Side-chain choices in a minibinder for the Bacillota arginine repressor

Target, the arginine repressor from Bacillota (possibly one domain of it): MKQSRHDRILEIIAENEVGTQEELLALLKKSGFNVTQATVSRDIRELRLVKTLSSKGEYIYTAAKSDQNNLSSKLDTLFSESVIKVDYVFNQIIIKCYAGLANAVCAAIDSQHFDGLVGTIAGDDTILLIMRGEPQAHNLYNMFQKKLLRS

Starting design, a minibinder of 93 residues: SESEEERERREEAEEGRELYGRLSARLERAVEGSDEEFLNALIAFVRSIMRDIRRDPNSPMGQHAMASIRTVVREIRRHRAYMRRRRAEERSQ

The site is a mostly helical surface. Target Leu78, Leu101, Ala104 and Ala108 form a nonpolar patch, accompanied by Tyr98, Gly100 and the polar side chains of Lys74, Glu81, Asn103 and Asp110. The binder's second and third helices lie across this surface, while its first helix starts out near target Ala14 to Glu17. All structures and binding outcomes here are computed, and none is measured. Each design is compared with its parent, the best design up to that point, and every mutation is in the binder.

Design 1. Given p.Ile69Gln, the design is expected to fall short of the parent in binding the target. Binder Ile69, on the third helix, rests against target Gly100, whereas glutamine forms a hydrogen bond to the backbone of target Ala99. That bond may not repay the cost of taking an amide out of water and removing the nonpolar cover from the glycine. Ile69 stays.

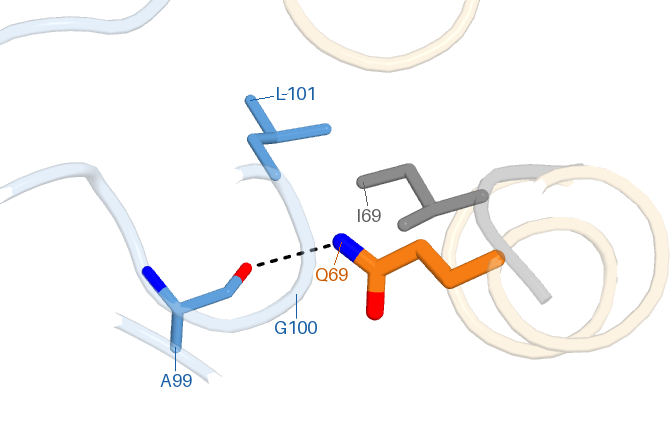
The p.Ile69Gln site, with the old side chain in gray, the new one in orange, and target Ala99, Gly100 and Leu101 in blue. Each close-up shows one of several predicted models, with close polar atoms joined by dashes; the text counts only contacts that most of the models share.

Design 2. The p.Ile43Val variant is predicted to bind the target better. At this position on the second helix, isoleucine and valine both meet target Lys74, Thr77 and Leu78, so the contacts alone do not explain the gain. Valine keeps the branched, nonpolar character with one carbon fewer, which may let the helix settle more comfortably. The mutation is carried forward.

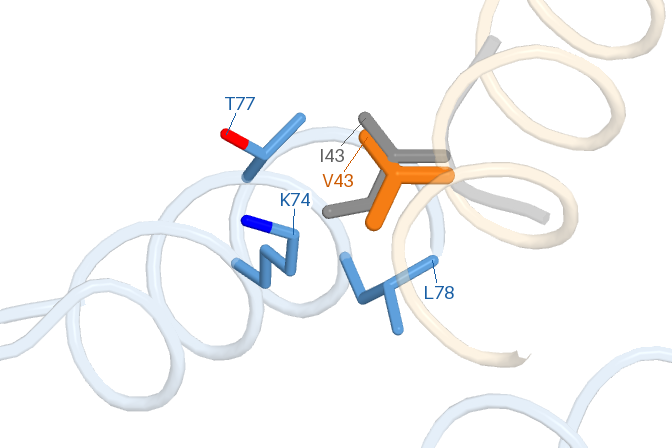
The p.Ile43Val site with target Lys74, Thr77 and Leu78.

Design 3. Grafting p.Val73Asn onto the parent greatly improves its modelled grip on the target. Binder Val73, on the third helix, only grazes target Gly100 and Asn103, while asparagine makes a hydrogen bond to the Gly100 backbone. Glycine leaves its backbone accessible, and a short amide seems well placed to use it. This design becomes the parent.

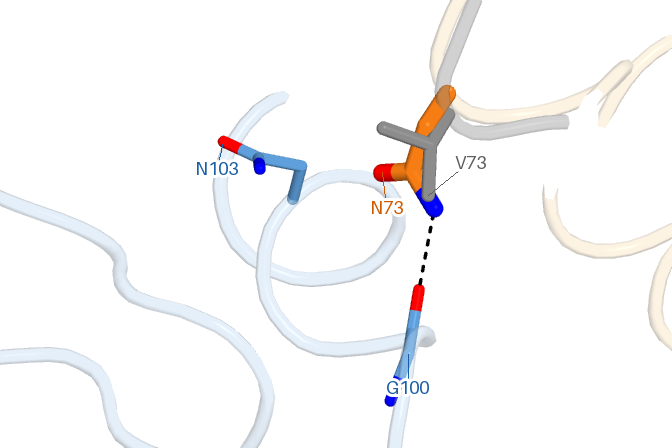
The p.Val73Asn site with target Gly100 and Asn103.

Design 4. With p.Asn73Thr, the design is expected to bind less well than the parent. The hydrogen bond to target Gly100 disappears, leaving only marginal contact with that residue and target Asn103. Threonine is polar but shaped like valine, which suggests that the position needs the reach and geometry of asparagine as well as its polarity. Asn73 is retained.

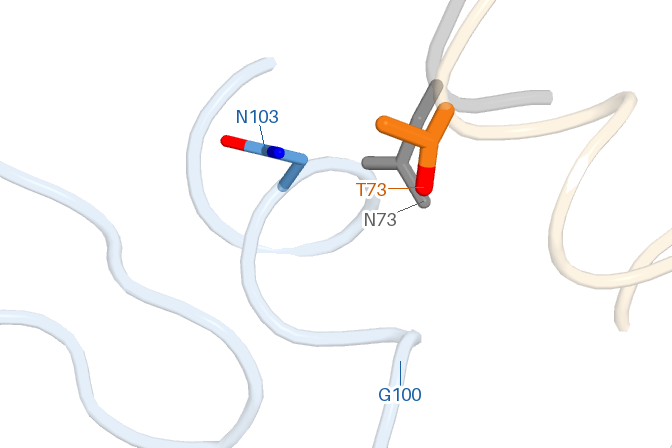
The p.Asn73Thr site with target Gly100 and Asn103.

Design 5. The p.Glu36Ala variant is predicted to bind about as well as the parent. Binder Glu36, early in the second helix, has a salt bridge to target Lys74 in the starting design, but in this parent it merely brushes target Asn69 and Leu71. Alanine lies just as lightly against target Asn70 and Leu71, so the acid appears to contribute little here. The parent is kept.

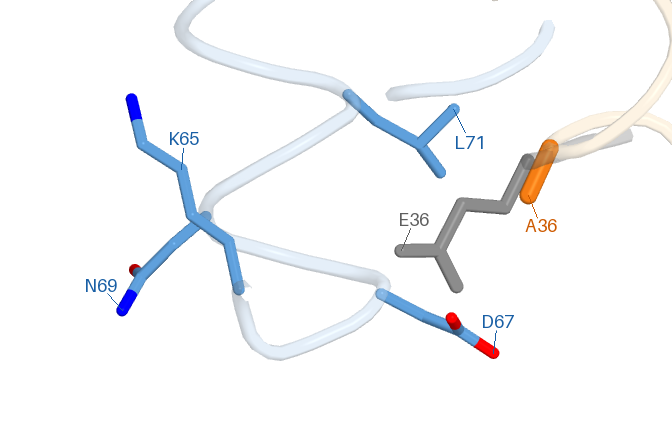
The p.Glu36Ala site with target Lys65, Asp67, Asn69 and Leu71.

Design 6. Introducing p.Val46Phe greatly loosens the parent's predicted hold on the target. Binder Val46, on the second helix, sits against target Leu78 and Leu101. Phenylalanine keeps those partners and adds target Glu81, Ser82 and Ala104, but binder Arg47 loses its packing against Glu81, and binder Met50 and Ile53 leave target Tyr98. The ring probably wedges the surfaces apart, gaining contacts at its neighbours' expense. Val46 stays.

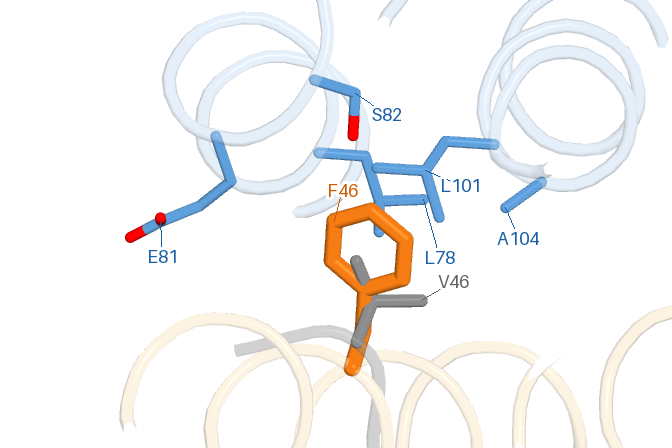
The p.Val46Phe site with target Leu78, Glu81, Ser82, Leu101 and Ala104.

Design 7. Given p.Leu42Ala, binding is expected to be weaker than the parent's. Binder Leu42 reaches from the second helix to target Ala104, whereas alanine finds no lasting partner. Binder Asp35 and Glu36 pick up contacts with target Ser111 and Asn70, respectively, and binder Arg26 loses its hydrogen bond to the backbone of target Ala14. A likely reading is that a target residue as small as Ala104 needs a long nonpolar partner to fill the space above it. Leu42 is retained.

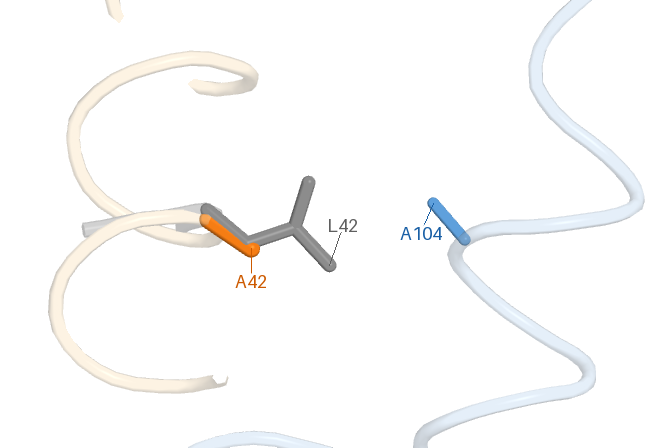
The p.Leu42Ala site with target Ala104.

Design 8. The p.Arg51Asn variant and the parent bind about equally in the prediction. Binder Arg51, on the second helix, forms a salt bridge with target Glu15 but also lies near the positive charge of target Arg8, and asparagine engages neither. First-helix contacts with target Ala14 to Asn16 are lost, while binder Glu36 and Asn40 gain hydrogen bonds to target Asn70, with Glu36 also approaching the like charge of target Asp67. These gains and losses may roughly cancel, and the parent stands.

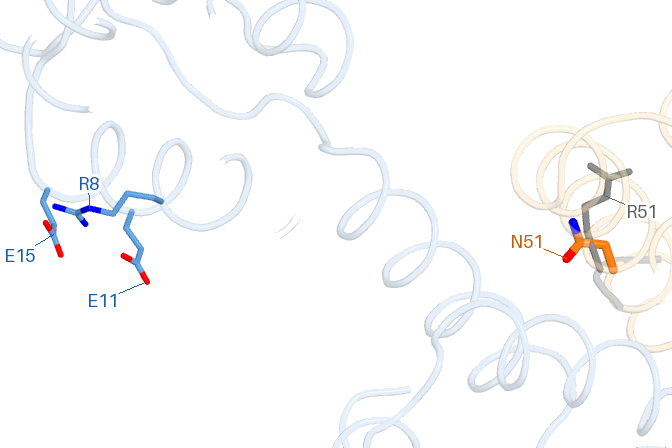
The p.Arg51Asn site with target Arg8, Glu11 and Glu15.

Design 9. Grafting p.Ile76Ser onto the parent strengthens its predicted binding. Both side chains contact target Asn103 and Ala104 from the third helix, but the surroundings shift. Binder Asp35, Leu39 and Leu42 gain contacts with target Ser111, Lys74 and Leu78, respectively, while binder Arg26, Arg29 and Met50 lose theirs with target Ala14, Glu17 and Leu101. The smaller residue may let the binder seat itself better on the central patch. The mutation is carried forward.

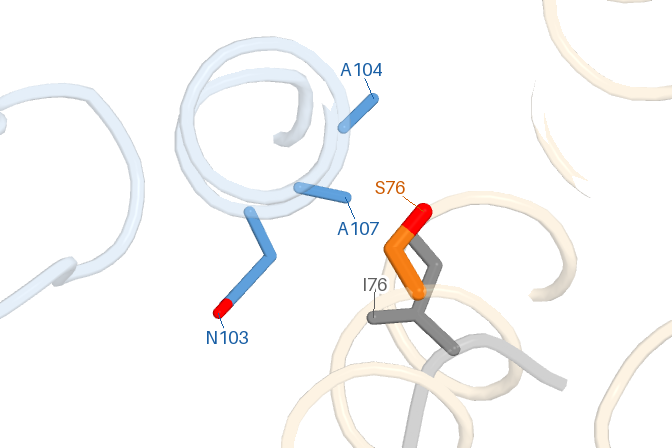
The p.Ile76Ser site with target Asn103, Ala104 and Ala107.

Design 10. With p.Met66Leu, the design is expected to equal the parent in binding. Methionine and leucine alike only skim target Tyr98 from the third helix, so exchanging these nonpolar residues seems to alter little at the interface. Met66 remains.

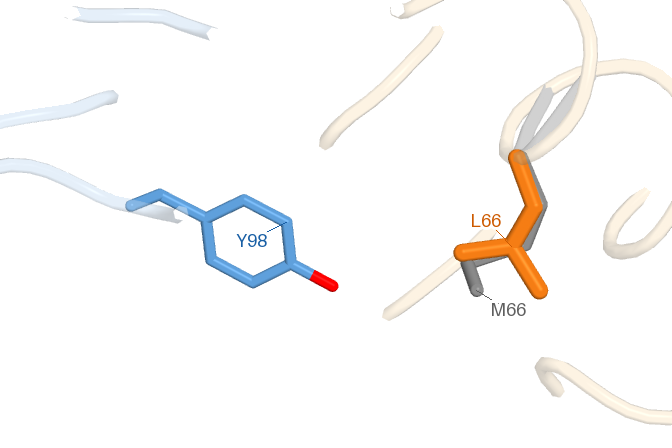
The p.Met66Leu site with target Tyr98, the old binder superimposed on the new pose.

Design 11. The p.Glu75Leu variant has much the same computed binding as the parent. Neither residue at this third-helix position stays in contact with the target. Elsewhere, binder Arg26 and Ala44 gain contacts with target Ala14, and binder Arg47 gains a salt bridge to target Glu81, without evident benefit. The mutation is not kept.

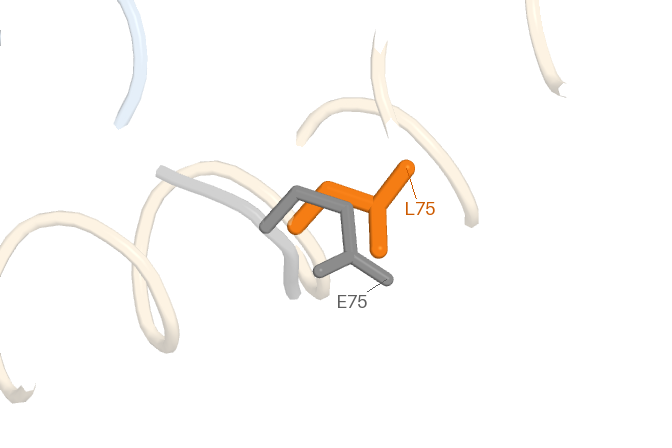
The p.Glu75Leu site, with no target residue near enough to be drawn.

Design 12. Placing p.Ser76Gln in the parent sharply weakens its modelled grip. Binder Ser76 lies against target Asn103 and Ala104, whereas glutamine meets target Ala107 instead. Binder Ile69 gains contact with target Leu101 and binder Asn73 bonds to the target Gly100 backbone, but binder Asp35, Leu39 and Val43 part from target Ser111, Ala108 and Leu78, respectively. Since serine outperforms both nonpolar isoleucine and polar glutamine, small size probably matters more here than polarity. Ser76 stays.

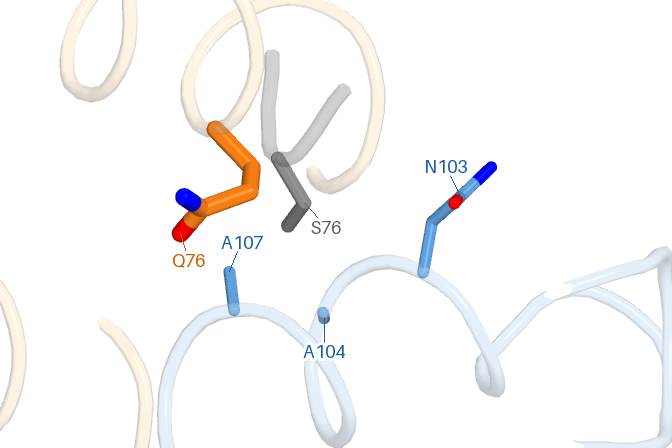
The p.Ser76Gln site with target Asn103, Ala104 and Ala107.

Design 13. Given p.Ser48Gln, the design is expected to match the parent in binding. Although the position lies on the second helix, next to interface residue Arg47, neither serine nor the longer glutamine engages the target consistently. The parent is unchanged.

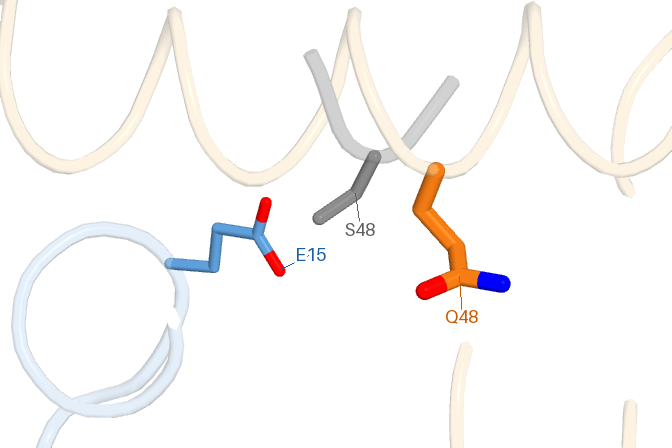
The p.Ser48Gln site with target Glu15.

Design 14. The p.Arg91Asp variant is predicted to bind on a par with the parent. The charge reversal falls near the end of the third helix, where neither side chain has a stable target partner. Binder Arg87 loses its packing against target His113, and binder Arg26 gains a hydrogen bond to the backbone of target Ala14, with no apparent net effect. Arg91 remains.

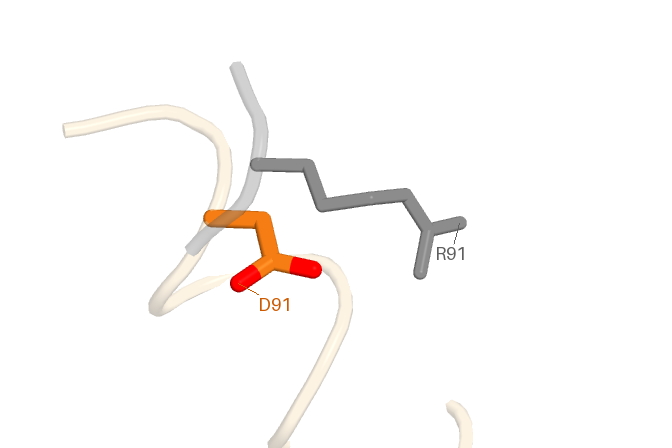
The p.Arg91Asp site, with no target residue near enough to be drawn.

Design 15. Grafting p.Arg29Lys onto the parent leaves its predicted grip essentially unchanged. Binder Arg29, on the first helix, has no persistent target contact in this parent. Lysine comes near the like charge of target Lys56, a repulsion that water may screen at this edge of the interface. The mutation is not kept.

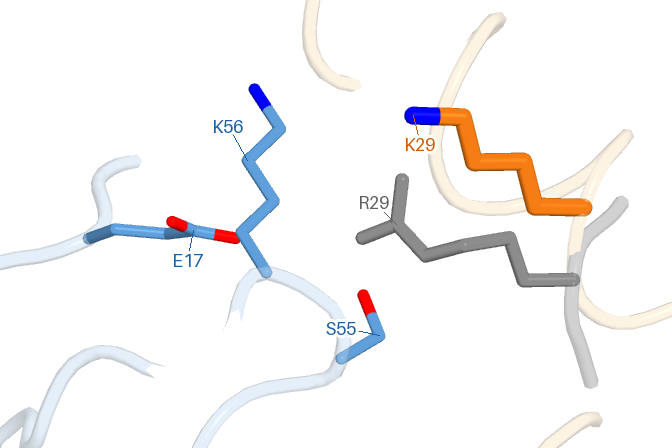
The p.Arg29Lys site with target Glu17, Ser55 and Lys56.

The best overall is design 9, which combines p.Ile43Val, p.Val73Asn and p.Ile76Ser. It is predicted to bind far better than the starting design, and its interface is modelled with confidence.

Final sequence: SESEEERERREEAEEGRELYGRLSARLERAVEGSDEEFLNALVAFVRSIMRDIRRDPNSPMGQHAMASIRTVNRESRRHRAYMRRRRAEERSQ

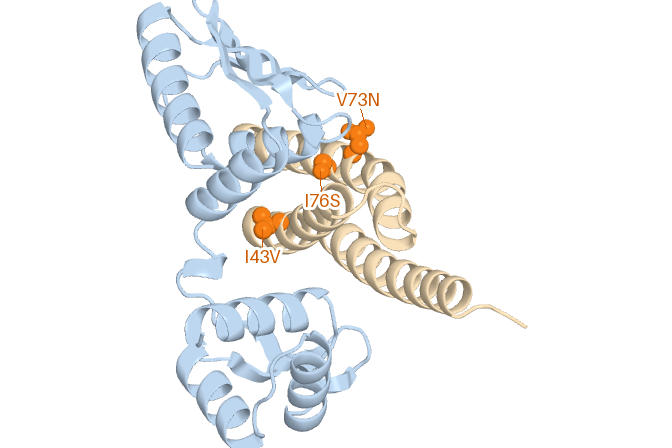
The whole final complex, with the target in pale blue, the binder in pale orange, and the side chains that differ from the start as orange spheres.

The predictions favor an interface carried by the binder's second and third helices. On the second, Leu39, Leu42, Val43 and Val46 cover the nonpolar patch around target Leu78, Leu101, Ala104 and Ala108, with leucine's length preferred at 42 and compact valines at 43 and 46. Around them, binder Met50 and Ile53 meet target Tyr98, and binder Asn40, Arg54 and Arg80 make polar links to target Lys74, Glu81 and Asp110, respectively. These supporting residues, like Leu39, are untested by mutation.

On the third helix, the predictions favor nonpolar isoleucine at 69 against target Gly100, a small residue at 76 against target Asn103 and Ala104, and asparagine at 73. That asparagine bonds to the target Gly100 backbone in some models and to target Asn103 in the final one. The mutations tried at binder positions 29, 36, 48, 51, 66, 75 and 91 make little computed difference. The choices to avoid, on these predictions, are an aromatic ring at 46, a bulky side chain at 76, truncation at 42, glutamine at 69, and valine or threonine at 73.